Minibinder design against a Carboxydocella nitrate reductase delta subunit

Target sequence: MNSEIWFELADALKEPEDWNYRDDYLEAFVHPKTRIIPVESLFRPWSEGEKTELPFARQKGYLLSDRALHMRELLNQYGLEIPPEMQETPDHLIIELEFLGFLLANGKGEEAKAFVGEHLDWVPELVENARGKLPADNRYLKVLQEIEAKIKEYFA

Starting minibinder, 65 residues: NPYPTEEEYDRYEPYLREFVKMLIENGADDPEAKLKAFMAEKGLDPIKYEFAKVSVSIYMREELQ

Backbone model:
């Protein structure tokens, strides 16, 4: 299974070296009015396995949910490092796509399938959120739509 | 740093919305030169020009939709 495409899609989400695309990056990921935050925890309940003793436990929009903690554990199990600037967002889409690429590159196809179902199921909701905030010609909206399409193509 | 803090964003927003309304009313000929001049007039830091340009684009779309 082709692992290279997942690393390429992760790289396409990063801040561009080419200044001609910097405006699209600022609009997609920086500007308070329009930015999207491609972090799994923000699209899922903060705690999915606990009894409901805390009122916010079932709410979306908090960092370091159970999903983020599980991502951190998975990365640690494979000896993979989280960049220092992303220690609070191990469930960032870039990291998740790189981890998927890593699993496929190492012949872990069954683990990759499970990972997509557990940790990339939020991508359609991210794309819907981005469509509501970004113009249709924004480079990063197009990358997010491609990620969604590729997940469906390869793991549907 | 070309990216504003939250405090800077709050301070910049009303000026940049004013600028957008001026462009709509008076015409958008050479908007980059006008934005730079407007920022200088209002005492807005020129290092923030790229952020200001993106903000103007966003606010313009809001006004014209």
């Amino acid at each position: 299974m082709n692992s290279e495409i997942w690393f390429e899609l992760a790289d396409a989400l990063k801040e561009p070296e080419d200044w001609n695309y910097r405006d699209d990056y600022l609009e997609a990921f920086v500007h308070p009015k329009t930015r999207i935050i491609p972090v799994e925890s923000l699209f899922r309940p903060w705690s999915e396995g606990e009894k409901t003793e805390l009122p916010f436990a079932r709410q979306k929009g908090y960092l370091l949910s159970d999903r983020a903690l599980h991502m951190r554990e998975l990365l640690n199990q494979y000896g993979l490092e989280i960049p220092p600037e992303m220690q609070e967002t191990p469930d960032h889409l870039i990291i998740e796509l790189e981890f998927l690429g890593f699993l496929l590159a190492n012949g872990k196809g069954e683990e990759a399938k499970a990972f997509v179902g557990e940790h990339l199921d939020w991508v359609p909701e991210l794309v819907e959120n981005a469509r509501g905030k970004l113009p249709a010609d924004n480079r990063y909206l197009k990358v997010l739509q491609e990620i969604e399409a590729k997940i469906k193509e390869y793991f549907a | 740093n070309p990216y504003p803090t939250e405090e800077e964003y709050d301070r910049y927003e009303p000026y940049l919305r004013e600028f957008v309304k001026m462009l709509i009313e008076n015409g958008a000929d050479d908007p980059e030169a006008k934005l730079k001049a407007f920022m200088a007039e209002k005492g807005l830091d020129p290092i923030k020009y790229e952020f200001a340009k993106v903000s103007v684009s966003i606010y313009m779309r809001e006004e014209l939709q």

The site on the target comprised the helical residues W19, R22, D23, D24, L26, E27 and V30, and the loop residues H31, P32, K33, T34 and P135. All structures and binding effects described here were computational predictions, with no experimental measurement behind them. A script chose the substitutions, and each round was built on and compared with the running best. The first running best was the starting design, which could not be placed on the target with confidence.

Round 1. The substitution was E to W at position 62, in the binder's third helix, where no contacts could yet be assigned. The variant was inferior by the score and was dropped. It also lacked a reliable placement, so there were no contacts to explain the decline.

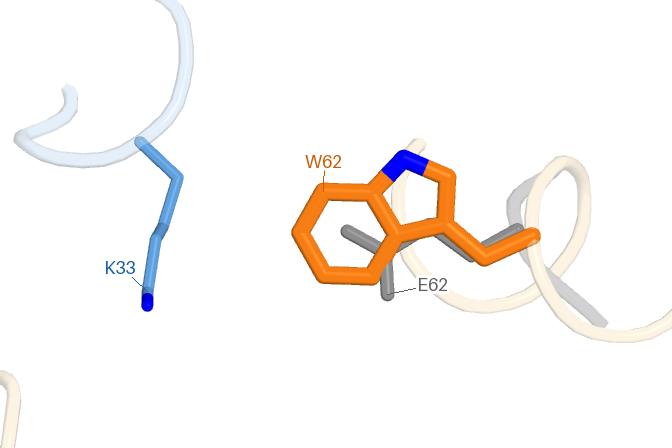
E to W at binder position 62 near target K33, with the old side chain in gray, the new one in orange and target residues in blue. Dashes in these pictures mark polar contacts in a single prediction; only those that persist from model to model count as bonds in the text.

Round 2. Elsewhere in the third helix, the binder received E to Q at position 50; the glutamate had no dependable contacts. Computed binding went up sharply, and the variant became the running best. The binder now had a defined pose, with Q50 resting against target W19 and L26 and hydrogen bonding to D23. Glutamate was probably repelled by that aspartate, whereas the similarly sized, neutral amide could donate a hydrogen bond to it.

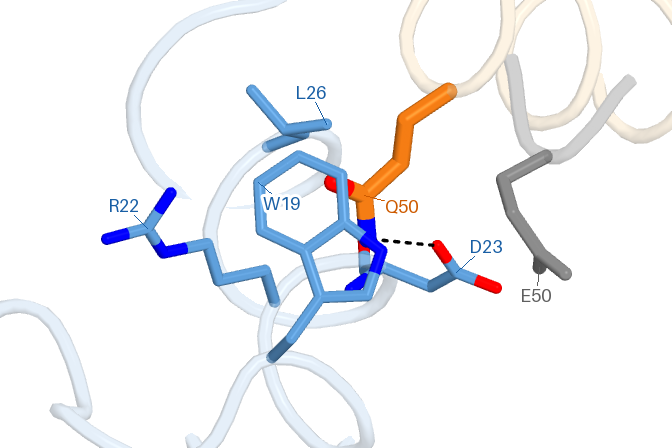
E to Q at binder position 50, with target W19, R22, D23 and L26.

Round 3. This round tested L to M at position 44, a binder loop residue with no lasting hold on the target. The substitution was predicted to be harmless but brought no gain, and it was not kept. Methionine stayed clear of the target too, which probably explained why exchanging one hydrophobic side chain for another mattered so little.

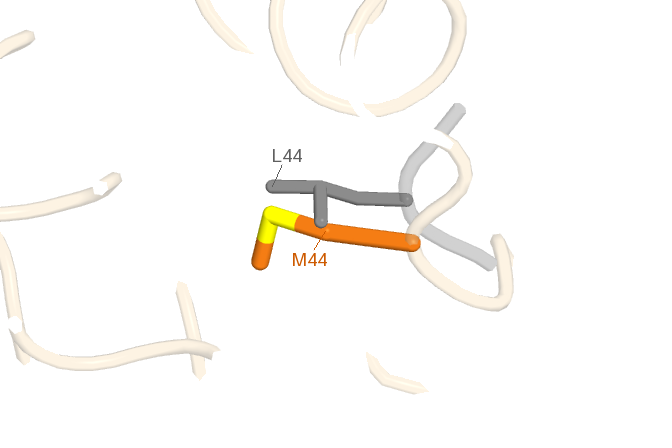
L to M at binder position 44, with no target residue near enough to be drawn.

Round 4. In the binder's N-terminal loop, the substitution was Y to I at position 3. The tyrosine had hydrogen bonded to target E15 and lain against L26 and V30. Predicted binding was stronger, and I3 joined Q50 in the running best. Isoleucine retained only the V30 contact. A compact aliphatic group may have fitted that hydrophobic spot more comfortably, but the contacts alone did not explain the gain.

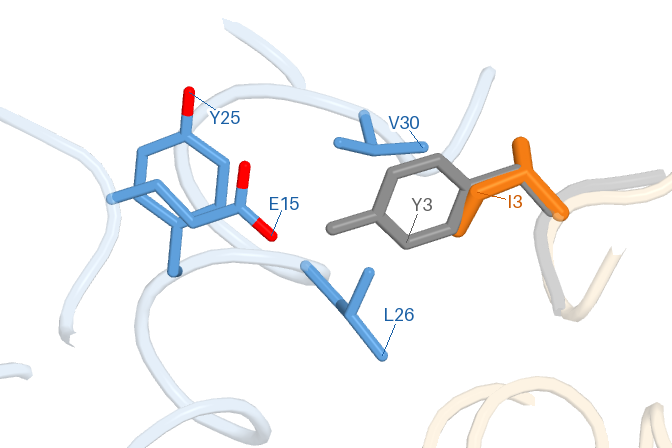
Y to I at binder position 3, with target E15, Y25, L26 and V30.

Round 5. Two substitutions in the third helix came together: V to H at position 54 and R to Y at position 61. The valine had nestled among target D23, L26 and E27, while the arginine had formed a salt bridge with E27 and touched P135. The modelled interaction got much weaker, and both were discarded. The binder no longer settled into a trustworthy pose. Histidine may have crowded the valine's space, and tyrosine could not supply the positive charge, but their effects could not be separated.

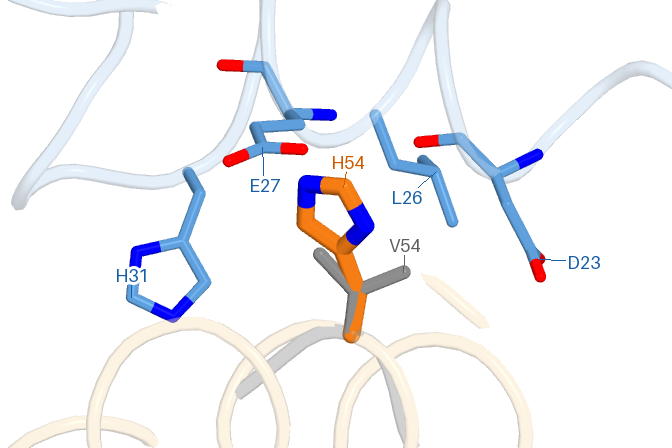
V to H at binder position 54, overlaid on the running best's pose, with target D23, L26, E27 and H31.

Round 6. The next substitution was Q to M at position 50. The binder's glutamine had contacted target W19, R22 and L26, with hydrogen bonds to D23 and the W19 backbone. The variant was far inferior by the score, so glutamine stayed. Methionine still reached W19 and L26, but lost R22 and both hydrogen bonds. Hydrophobic contact from a side chain of similar length was apparently no replacement for the amide.

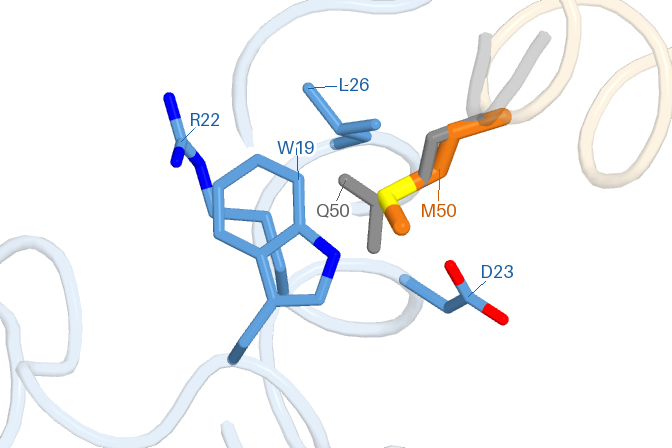
Q to M at binder position 50, with target W19, R22, D23 and L26.

Round 7. A charge reversal, R to E at position 61, replaced the binder arginine that paired with target E27 and leaned on P135. It was predicted to be very harmful and was rejected. The glutamate made no persistent contact with the target, and binder I58 lost E27 while picking up K33. Turning an attraction to E27 into a repulsion probably disturbed this end of the helix.

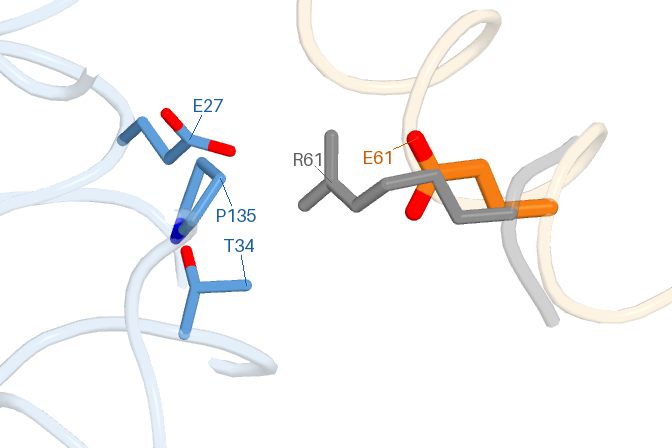
R to E at binder position 61, with target E27, T34 and P135.

Round 8. The third helix received I to F at position 58, where isoleucine had sat between target E27, H31 and T34. Computed binding went down steeply, and the running best was unchanged. No reliable pose emerged for the variant. The space among those three residues may have been too confined for a rigid aromatic ring.

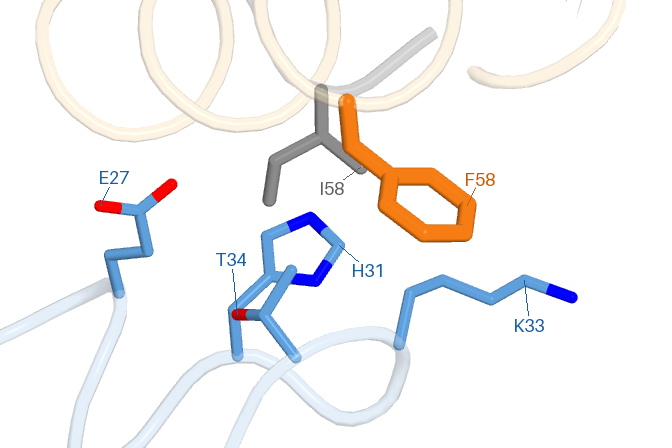
I to F at binder position 58, with target E27, H31, K33 and T34.

Round 9. In the binder's first helix, the substitution was R to K at position 17. The arginine had been close to another positive charge, target K33. Predicted binding was about the same, and arginine was retained. Lysine placed the same charge near K33, so any repulsion presumably persisted.

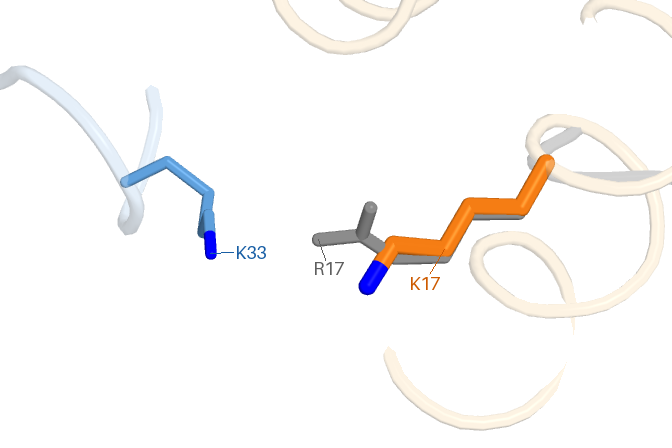
R to K at binder position 17, with target K33.

Round 10. This round tested Q to F at position 50, replacing the binder glutamine that touched target W19, R22 and L26 and hydrogen bonded to D23 and the W19 backbone. The modelled interaction got far weaker, and the substitution was dropped. The binder's placement became uncertain. Like methionine, phenylalanine could not reproduce the amide's hydrogen bonds, and its ring may also have been too bulky. Of the four residues tried here, the only neutral polar one fared best.

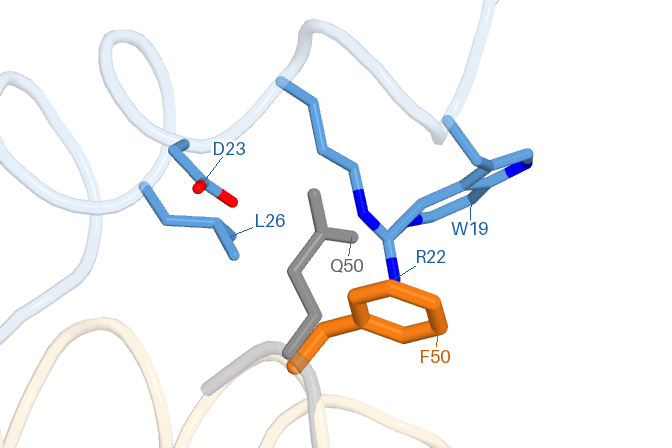
Q to F at binder position 50, with target W19, R22, D23 and L26.

Round 11. Near the binder's N terminus, P to G at position 2 replaced a loop residue that had no consistent target contact. Computed binding hardly moved, and proline remained. Glycine did not engage the target either, and the extra backbone freedom seemed unimportant so close to the chain end.

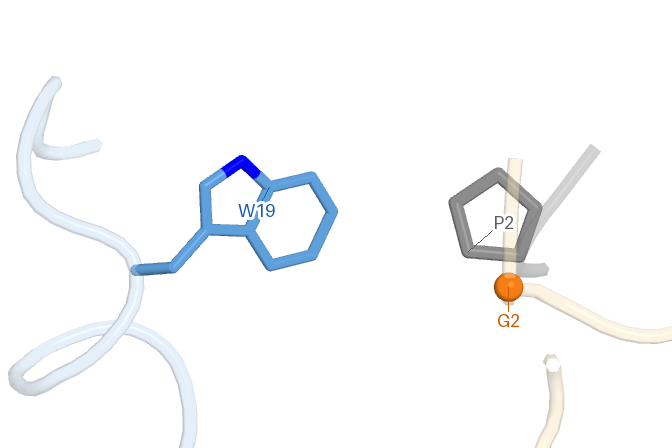
P to G at binder position 2, with target W19.

Round 12. The substitution was S to G at position 55, in the third helix, where the serine had hydrogen bonded to target H31. Predicted binding was weaker, so serine was kept. Glycine only grazed H31, and binder I58 lost its contact with E27. The missing hydroxyl was a likely cause, and glycine's tendency to loosen helices may have added to it.

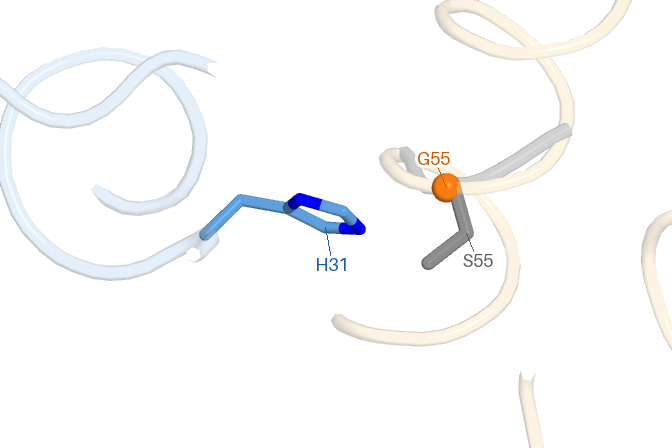
S to G at binder position 55, with target H31.

Round 13. The binder received F to Q at position 51, where the phenyl ring had lain against target H31 and P32. By the score the variant was greatly inferior, and it was set aside. Glutamine merely brushed L26, and the binder shifted, separating its Q50 from target L26 and its I58 from E27. Histidine and proline rings both pack well against aromatic faces, so F51 had probably helped hold the whole helix in position.

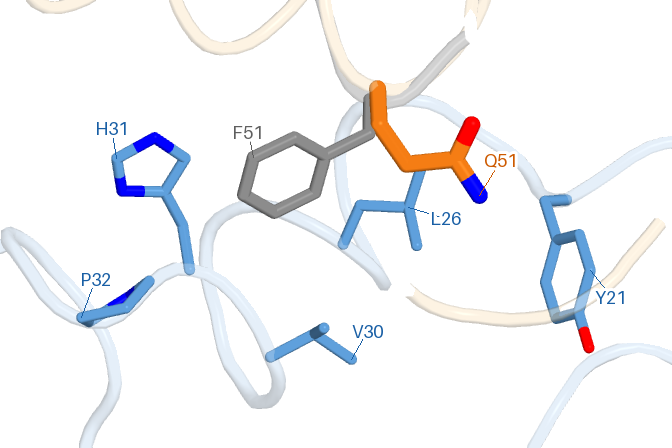
F to Q at binder position 51, with target Y21, L26, V30, H31 and P32.

Round 14. This round combined R to E at position 17 with V to L at position 54. The binder's arginine had been near the like charge of target K33, and its valine had touched D23, L26 and E27. The pair was predicted to be strongly harmful, and neither was carried forward. Binder E17 found no stable partner, while L54 contacted L26, E27 and H31 but not D23. Binder I3 also lost V30, and Q50 lost its packing against W19 and its hydrogen bond to D23. The larger leucine may have displaced the helix, although this round could not assign the loss to either substitution.

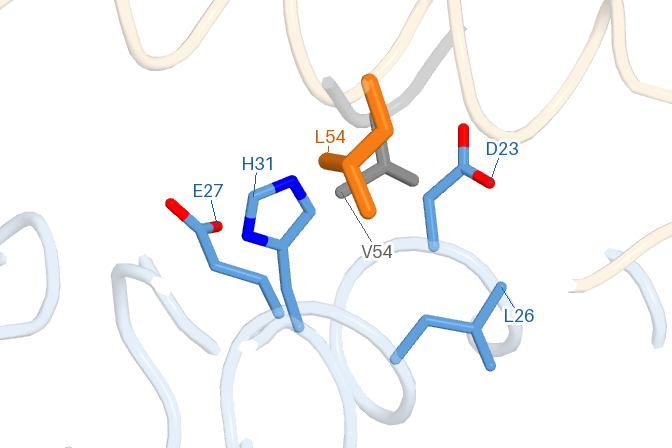
V to L at binder position 54, with target D23, L26, E27 and H31.

Round 15. The third helix received K to R at position 53 and S to R at position 57. The lysine had formed a salt bridge with target D23, and the serine had made no regular contact. The variant was superior by the score and became the running best. R53 preserved the D23 salt bridge, while R57 formed salt bridges with D24 and E27 and hydrogen bonded to the D23 backbone. Arginine's reach and positive charge suited this acidic patch. The new contacts made R57 the likelier contributor, but neither substitution was tested alone.

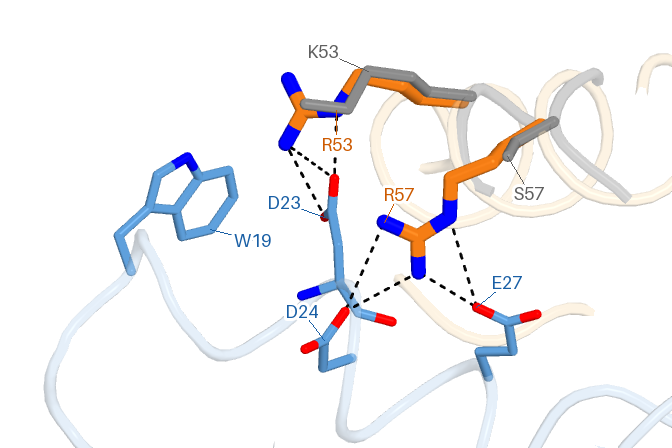
K to R at binder position 53 and S to R at position 57, with target W19, D23, D24 and E27.

Round 16. The substitution was V to L at position 54, this time by itself, replacing the binder valine that lay against target D23, L26 and E27. Computed binding went down by a wide margin, and valine stayed. Leucine again gave up D23 and reached H31. Binder I3 gained a contact with L26, but F51 lost P32 and R57 lost its salt bridge with D24. One extra carbon and a different branch point seemed enough to unsettle the neighboring contacts. All three variants with a larger residue here had fared poorly, consistent with a tight space.

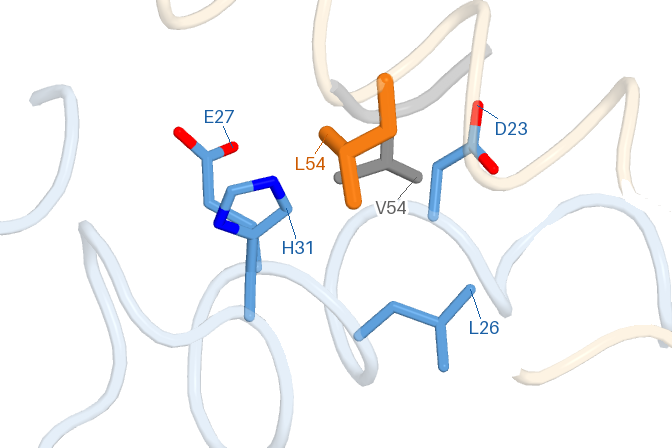
V to L at binder position 54, with target D23, L26, E27 and H31.

The best design overall came from round 15 and carried I3, Q50, R53 and R57. Its predicted binding was far stronger than that of the starting design, and its interface was modelled with confidence.

Final sequence: NPIPTEEEYDRYEPYLREFVKMLIENGADDPEAKLKAFMAEKGLDPIKYQFARVSVRIYMREELQ

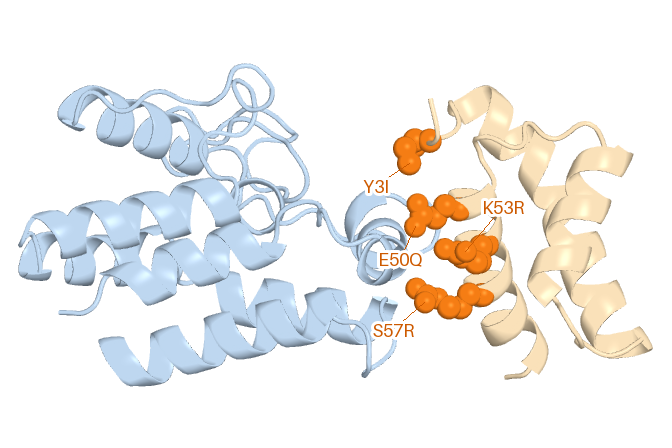
The whole final complex, with the target in pale blue, the binder in pale orange and the side chains that differ from the start as orange spheres.

The predictions favored a binder whose third helix carried most of the interface. At position 50 they favored a neutral amide, able to rest against target W19 and L26 while hydrogen bonding to D23. Facing the target's acidic D23, D24 and E27, they favored long, positive side chains, with arginines at binder positions 53, 57 and 61. Close packing came from a small, branched V54 against the target helix, I58 among target E27, H31 and T34, and an aromatic F51 against target H31 and P32. The hydroxyl of binder S55 added a hydrogen bond to H31.

Outside that helix, isoleucine was preferred to tyrosine at binder position 3, beside target V30, while the single substitutions at positions 2, 17 and 44 made little difference. The final model also had binder Y9 against target H31 and P32, Y59 against H31, and E62 paired with K33, although the value of those contacts was not tested. The predictions argued against acidic residues at binder positions 50 and 61, hydrophobic replacements for Q50, added bulk at 54 or 58, and removal of the ring at 51 or the hydroxyl at 55.